# Tuning a minibinder against a Kordiimonas DUF1801 protein

The target, a DUF1801 domain-containing protein from Kordiimonas: MTIKPETVSAIMPAGFSTAVDKFLAALTHPRMADINVVRQPILAAHEELTEQVKWNAPSFCIDGDDRITMRLQPKAQVQVILHCGARAKTREGFSFDDPDRLARWIKPDRGVVDFRDQEDIATKQNAFACLVRRWAIATR

The starting binder, 64 residues long: MVNYNAIFYSHKDELLKGGITARDLMEKYGLTPEERKEFVDFLLFMLEDIEGVPEELYEDLRAQ

Predicted complex (target, then binder):
Amino acid sequence: MTIKPETVSAIMPAGFSTAVDKFLAALTHPRMADINVVRQPILAAHEELTEQVKWNAPSFCIDGDDRITMRLQPKAQVQVILHCGARAKTREGFSFDDPDRLARWIKPDRGVVDFRDQEDIATKQNAFACLVRRWAIATR
Amino acid sequence: MVNYNAIFYSHKDELLKGGITARDLMEKYGLTPEERKEFVDFLLFMLEDIEGVPEELYEDLRAQ
């Protein structure tokens, strides 16, 4: 008897979560297509990133630690928060370069990227994909 | 899952003014011990983007 691999949904890309898909399907948000377009480069940023629902939004974790979390309330906003957790102290000497100034940085390890509309997403998409990839690596 | 955003935005002004505490909200919405931990972390996370948060609120949340 061969060891049967666990059958998971073969149509799910690496990192995509059925729980997050279900959450988004039930969410009433006027910009669902934008949410999913922004979600994709985050999931692709690092092979170790996993996705969960946290604080009523998609959140992306490395080794159980949330590092990238979407903020979808209030109203129709679509934001991505780069962070090291709710209680994390900033690492001594930590710095992270945002050369395109895509995010508003509240502190060296907390930045907010806002996507105003579809055109804004398209304009920022390539730089955003690079930013989240570098963030995932920097905060492992 | 508890809708932490709904709780926060329903009570944001009172929370920021000190008219209601996080513990008051936990009791009002009947949060379980696990949900209370999540709610504290959620509030700490949300408040970082808000100017003028009373230091007493941060101290209360961090003590949880």

The target site combines nonpolar side chains, including W55, I81 and A86, with the positive charges of R71, R87, K107 and R110. The binder meets these through helix 3, while its N-terminus and helix 1 lie by target N56, Q73 and P74.

All structures and effects here come from comparing computed models, not from measurements. Each candidate makes one or two swaps in the baseline, the best binder so far.

## 1. T21S

What happens when T21S removes a methyl group from a binder loop?

Prediction: The modelled interaction is essentially unchanged. Neither threonine nor serine makes lasting contact with the target, which probably explains the indifference. The baseline keeps T21.

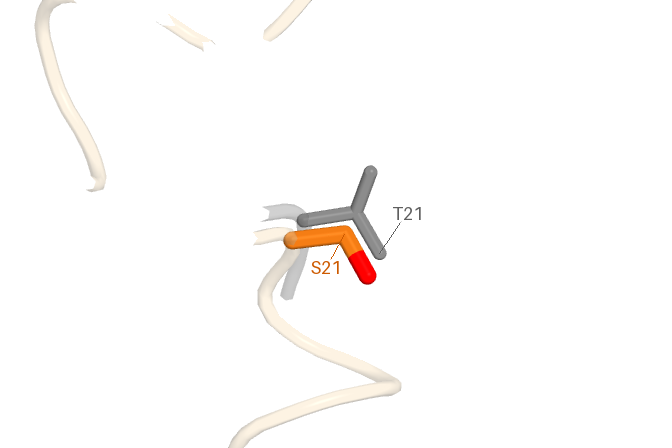
T21S, with no target residue near enough to draw; close-ups show old side chains in gray, new ones in orange and target residues in blue. Dashes in these pictures mark polar contacts in a single prediction; only those that persist from model to model count as bonds in the text.

## 2. F45G+Q64R

How does the binder fare with F45G+Q64R, in helix 3 and at the C-terminus?

Prediction: It is expected to be a much weaker binder. In the baseline, F45 nestles among target W55, T69, I81, H83, A86 and R110, while Q64 has no settled partner. The candidate cannot be placed reliably on the target. Losing the ring to flexible glycine is the likelier cause, though the swaps are not separated.

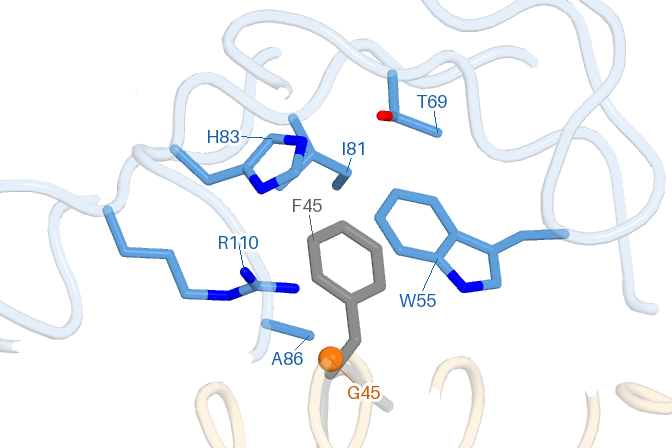
F45G with target W55, T69, I81, H83, A86 and R110.

## 3. F45L+D49P

What comes of F45L+D49P, both in helix 3?

Prediction: The modelled interaction gets weaker. Leucine still reaches target W55, H83 and A86, but not T69, I81 or R110. Proline rests against target R71 and I106, giving up aspartate's salt bridges to R71 and R110. Reduced packing, lost charge and proline's tendency to disturb helices could each contribute.

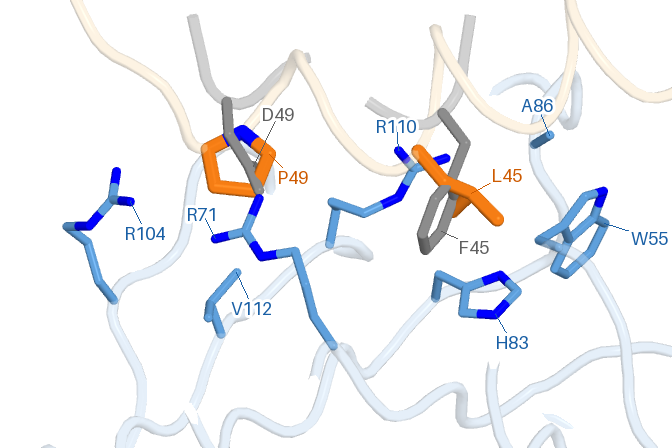
F45L+D49P with target W55, R71, H83, A86 and R110.

## 4. E38D+E48D

Does it matter if E38D+E48D shortens two acids in helix 3?

Prediction: A weaker binder is expected. D38 gains a hydrogen bond to target W55, where E38 has no regular contact, and D48 retains the salt bridges to target K107 and R110. These contacts do not explain the decline, though aspartate generally suits helices less well than glutamate.

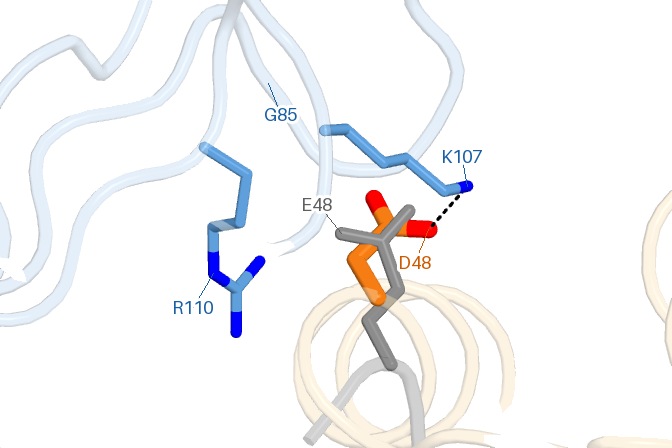
E48D with target G85, K107 and R110.

## 5. F42I

What follows when F42I trades a ring in helix 3 for a branched side chain?

Prediction: The modelled interaction gets much weaker. Binder F42 lies against target W55. Isoleucine touches both W55 and neighboring N56, while binder M1 loses target V53. Merely reaching the tryptophan seems insufficient, and a flat ring may fit it better.

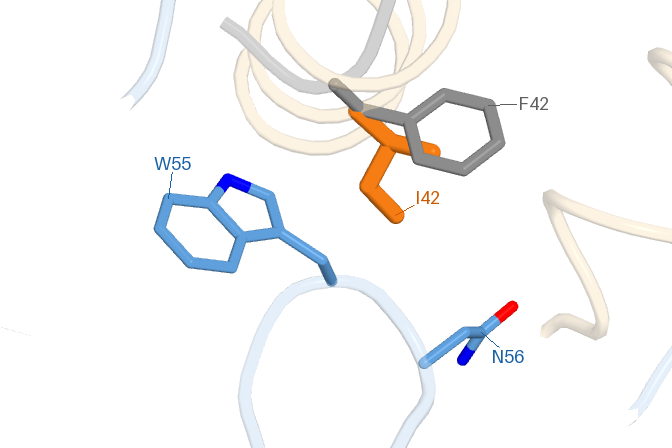
F42I with target W55 and N56.

## 6. N5L+D49W

How does N5L+D49W, making helices 1 and 3 more hydrophobic, play out?

Prediction: This candidate is expected to be a far weaker binder. Leucine keeps the backbone hydrogen bond to target N56 but cannot make asparagine's side-chain bond. Tryptophan spreads over target I81, I106, R110, G111 and V112, at the cost of the salt bridges to R71 and R110. The added packing apparently fails to repay the polar losses.

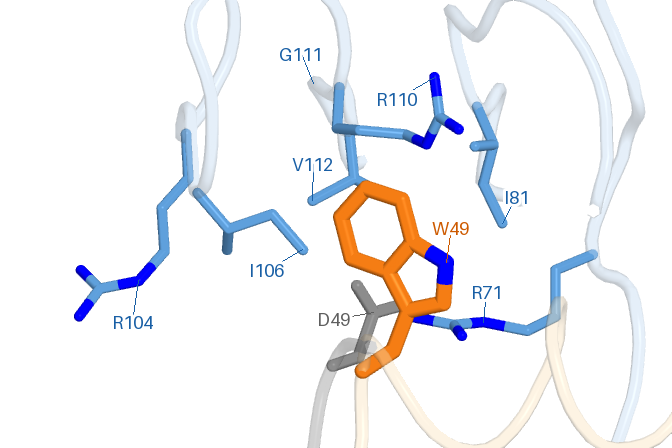
D49W with target R71, I81, I106, R110, G111 and V112.

## 7. Y4S+D49E

What about Y4S+D49E, which removes a ring from helix 1 and lengthens an acid in helix 3?

Prediction: The modelled interaction weakens. S4 preserves the backbone hydrogen bond to target N56, and E49 still pairs with target R71 and R110. However, binder M1, V2 and M46 lose their respective contacts with target V53, N56 and R71. Although binder R62 gains a backbone bond to target R87, the N-terminus may be less well seated.

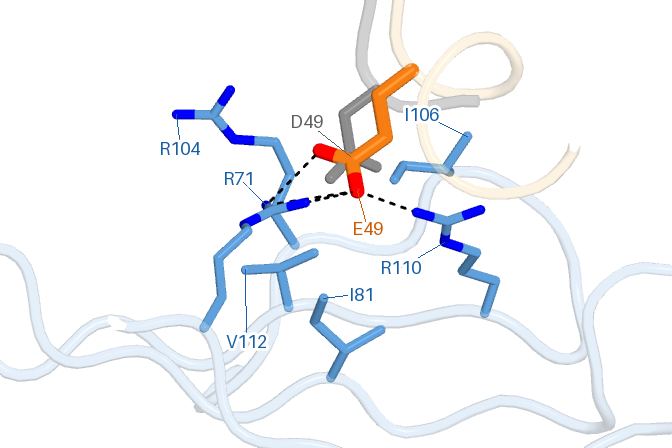
D49E with target R71, I106 and R110.

## 8. V2I+D49V

Where does V2I+D49V, in the opening loop and helix 3, lead?

Prediction: The result is expected to be a weaker binder. I2 bonds to target N56 through the backbone, just as V2 does. V49 touches target R71, I106 and V112 but forms no salt bridges. Binder Y9 picks up a hydrogen bond to R71, perhaps an incomplete substitute for a charged partner.

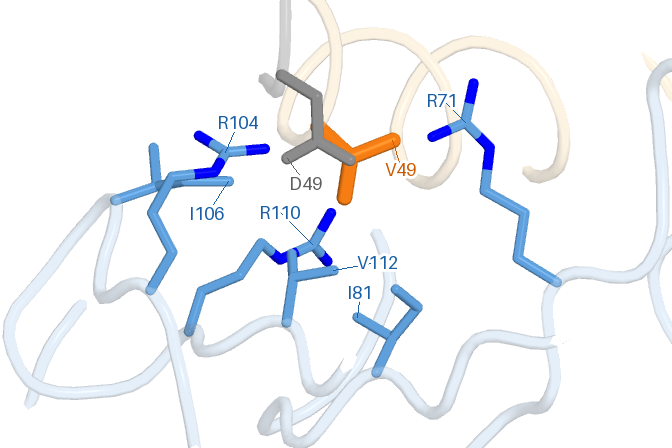
D49V with target R71, I106, R110 and V112.

## 9. V40F+D41V

What is the effect of V40F+D41V, at adjacent positions in helix 3?

Prediction: The modelled interaction becomes far weaker. In the baseline, V40 only grazes target R87, while D41 forms a salt bridge with it. The candidate has no dependable docking arrangement, so its contacts are unknown. Added bulk, lost charge or both could be responsible.

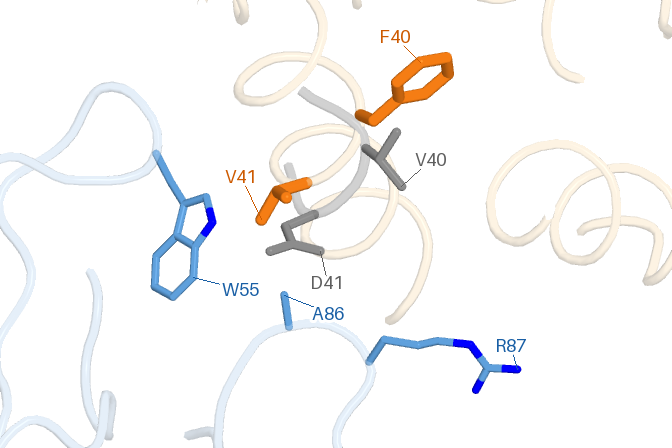
V40F+D41V with target W55, A86 and R87.

## 10. L61D

How does the binder respond when L61D puts a charge in helix 4?

Prediction: A much weaker binder is expected. Neither residue holds a contact with the target, and a new hydrogen bond from binder N5 to the backbone of target N56 does not explain the drop. Leucine may support the binder's own fold in a way aspartate cannot.

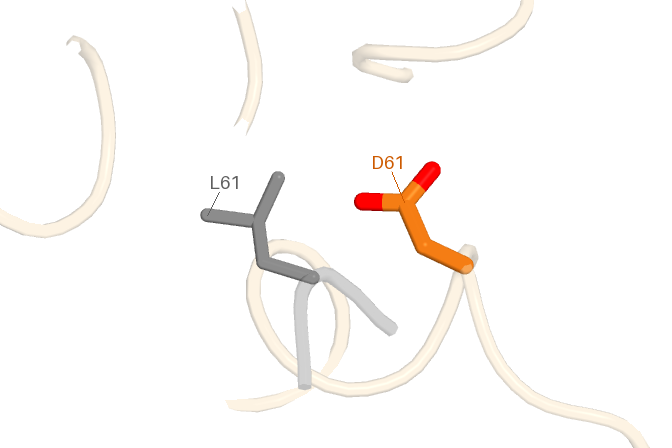
L61D, with the old binder overlaid on the new pose and no target residue close enough to show.

## 11. D41N

What changes when D41N turns an acid in helix 3 into its amide?

Prediction: The modelled interaction gets weaker. The salt bridge to target R87 becomes a hydrogen bond. Because this lone swap nearly preserves shape, it suggests that negative charge itself is useful at binder position 41.

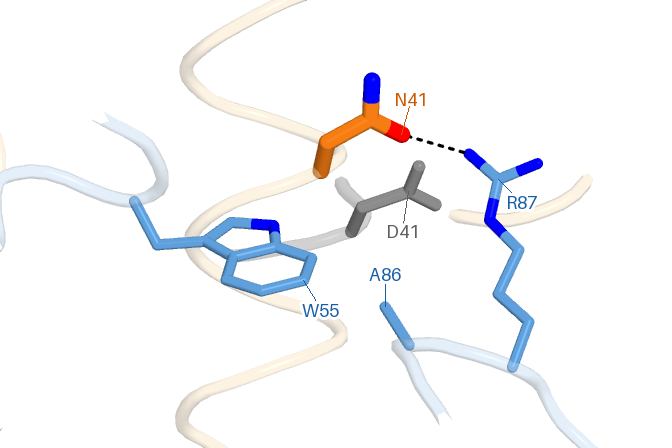
D41N with target W55, A86 and R87.

## 12. E48R+L61I

What does E48R+L61I, a charge reversal in helix 3 and an isomer swap in helix 4, produce?

Prediction: It is expected to be a far weaker binder. Baseline E48 pairs with target K107 and R110, which would plausibly repel an arginine. The candidate's placement is too uncertain to confirm this, and L61I may contribute from outside the interface.

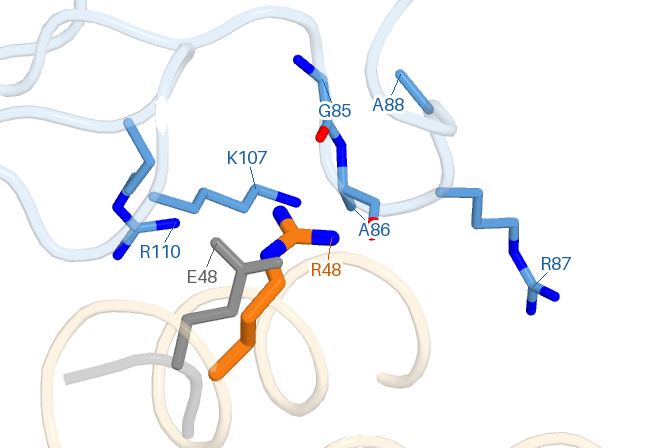
E48R, overlaid on the earlier design's pose, with target A86, R87, K107 and R110.

## 13. N5Y

What happens when N5Y brings a phenol ring to helix 1?

Prediction: The modelled interaction gets stronger. Tyrosine gives up asparagine's hydrogen bonds to target N56 and lies against N56, R71 and Q73. Binder N3 also gains a hydrogen bond to target Q73, and binder D41 meets target W55. The broad ring probably fills this polar surface more fully. N5Y joins the baseline.

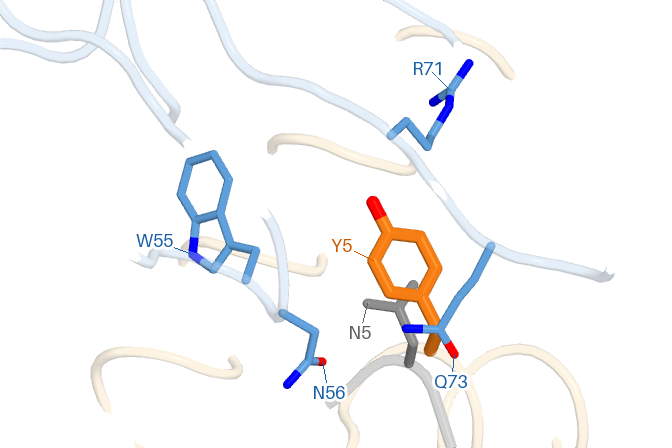
N5Y with target W55, N56, R71 and Q73.

## 14. D49W

How does D49W do alone, on the baseline carrying Y5?

Prediction: The candidate is expected to be a weaker binder. Tryptophan again covers target I81, I106, R110, G111 and V112 in place of the salt bridges to R71 and R110. Binder F45 also loses target T69 and its backbone bond to R110. The lost charge pairing and disturbed neighbors may outweigh the new surface.

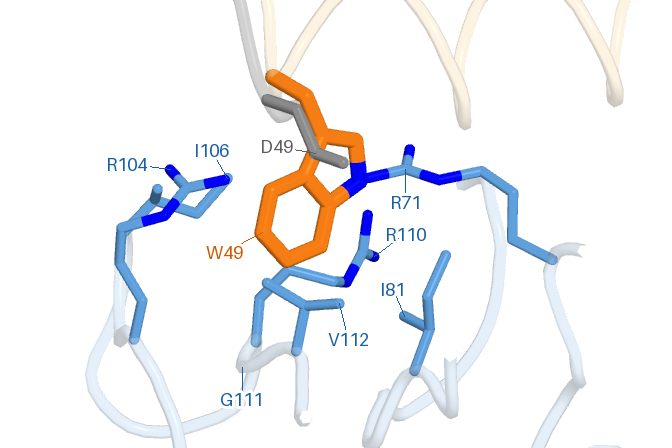
D49W with target R71, I81, I106, R110 and V112.

## 15. Y5F+E48R

What results from Y5F+E48R, which removes a hydroxyl and reverses a charge?

Prediction: The modelled interaction gets much weaker. F5 keeps tyrosine's partners, though binder N3 loses target Q73 and binder M1 loses target F23. R48 hydrogen-bonds to the backbone of target A86 and A88 but forfeits the salt bridge to K107. Both candidates with E48R fare badly, which points to the reversal without isolating it.

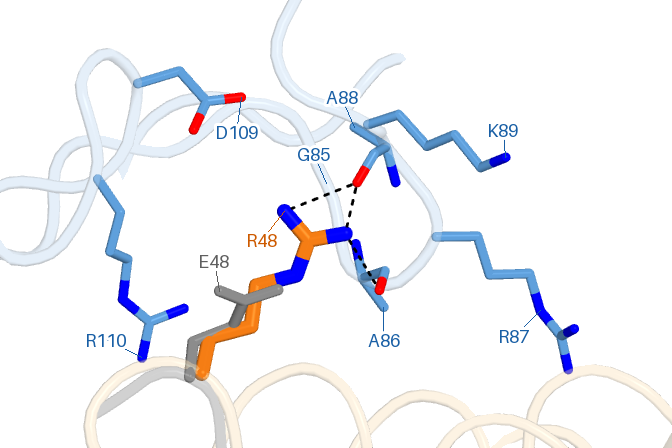
E48R with target G85, A86, A88 and R110.

## 16. Y5E+F42Y

And Y5E+F42Y, with an acid in helix 1 and an extra hydroxyl in helix 3?

Prediction: This one is expected to be a much weaker binder. E5 retains only target Q73, letting go of N56 and R71. Y42 still leans on target W55, but binder D41 slips from target W55 and A86. Either the missing ring or the added hydroxyl could spoil the fit.

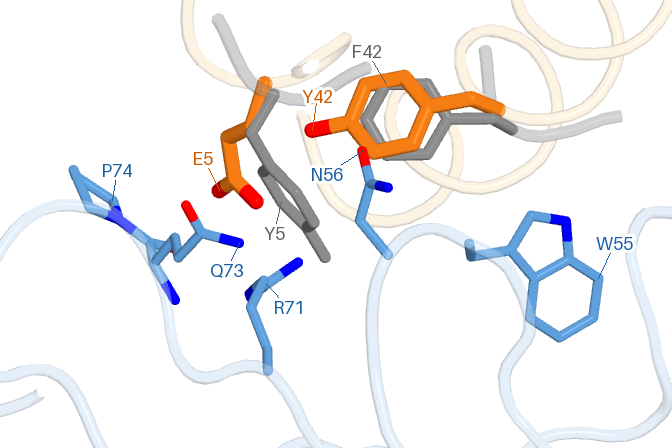
Y5E+F42Y with target W55, N56, R71, Q73 and P74.

## 17. K37E+D41E

What do the two glutamates of K37E+D41E do in helix 3?

Prediction: A stronger binder is expected. E41 stays against target W55 and A86, but its salt bridge goes to target K54 instead of R87. Binder position 37 has no persistent contact before or after, although its new charge may suit this basic site from a distance. The credit cannot be divided, and both swaps enter the baseline.

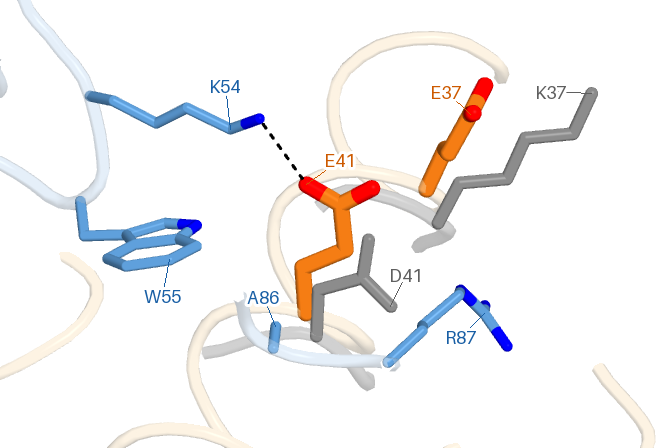
K37E+D41E with target K54, W55, A86 and R87.

## 18. M46E+D49W

How does M46E+D49W, changing positions a turn apart in helix 3, turn out?

Prediction: The modelled interaction gets stronger. Where M46 only brushes target R71, E46 forms a salt bridge with it. W49 surrenders aspartate's salt bridges and settles against target R71, Q79 and V112. Elsewhere, binder Y5 trades target R71 for P74 and a backbone bond to N56, and binder E38 meets target K54 as E41 loses its bridge there.

Since D49W alone hurts an earlier baseline, E46 plausibly takes over the pairing with R71 and frees position 49 for packing. M46E is not tested alone, so this remains an inference. Both swaps are kept.

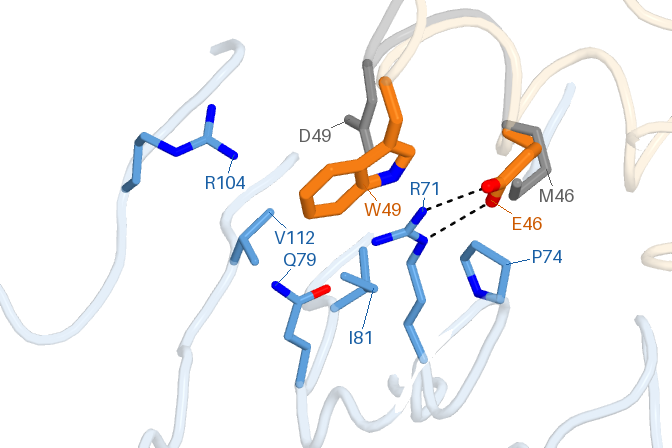
M46E+D49W, with the old binder overlaid on the new pose, beside target R71, P74, Q79 and V112.

## What this target wants

The best design overall carries N5Y+K37E+D41E+M46E+D49W: MVNYYAIFYSHKDELLKGGITARDLMEKYGLTPEEREEFVEFLLFELEWIEGVPEELYEDLRAQ

It is expected to be a much stronger binder than the start, and its interface is modelled with confidence.

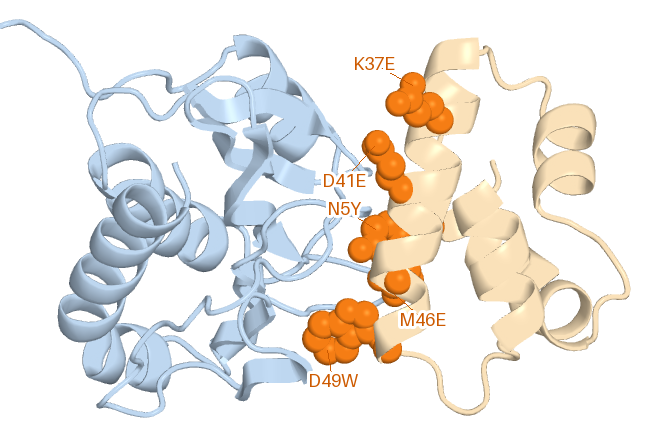
The final complex, with the target pale blue, the binder pale orange and side chains that differ from the start as orange spheres.

The predictions favor an aromatic center, with binder F42 against target W55 and binder F45 among target W55, H83, A86 and R110. They also favor tyrosine at binder position 5, beside target N56, Q73 and P74, with backbone hydrogen bonds from binder positions 2, 4 and 5 holding N56.

Around that center, they favor glutamates on helix 3: E41 by target W55 and A86, E46 opposite target R71, and E48 opposite target R110. Tryptophan at binder position 49 is favored only in the design that also supplies E46, so removing a salt bridge is best judged together with what can replace it.

The predictions argue against removing the rings at binder positions 42 and 45, neutralizing 41, placing arginine at 48, or shortening the acids at 38 and 48, though several of these lessons rest on paired swaps. They also favor keeping binder L61 over an aspartate, even though it sits outside the interface.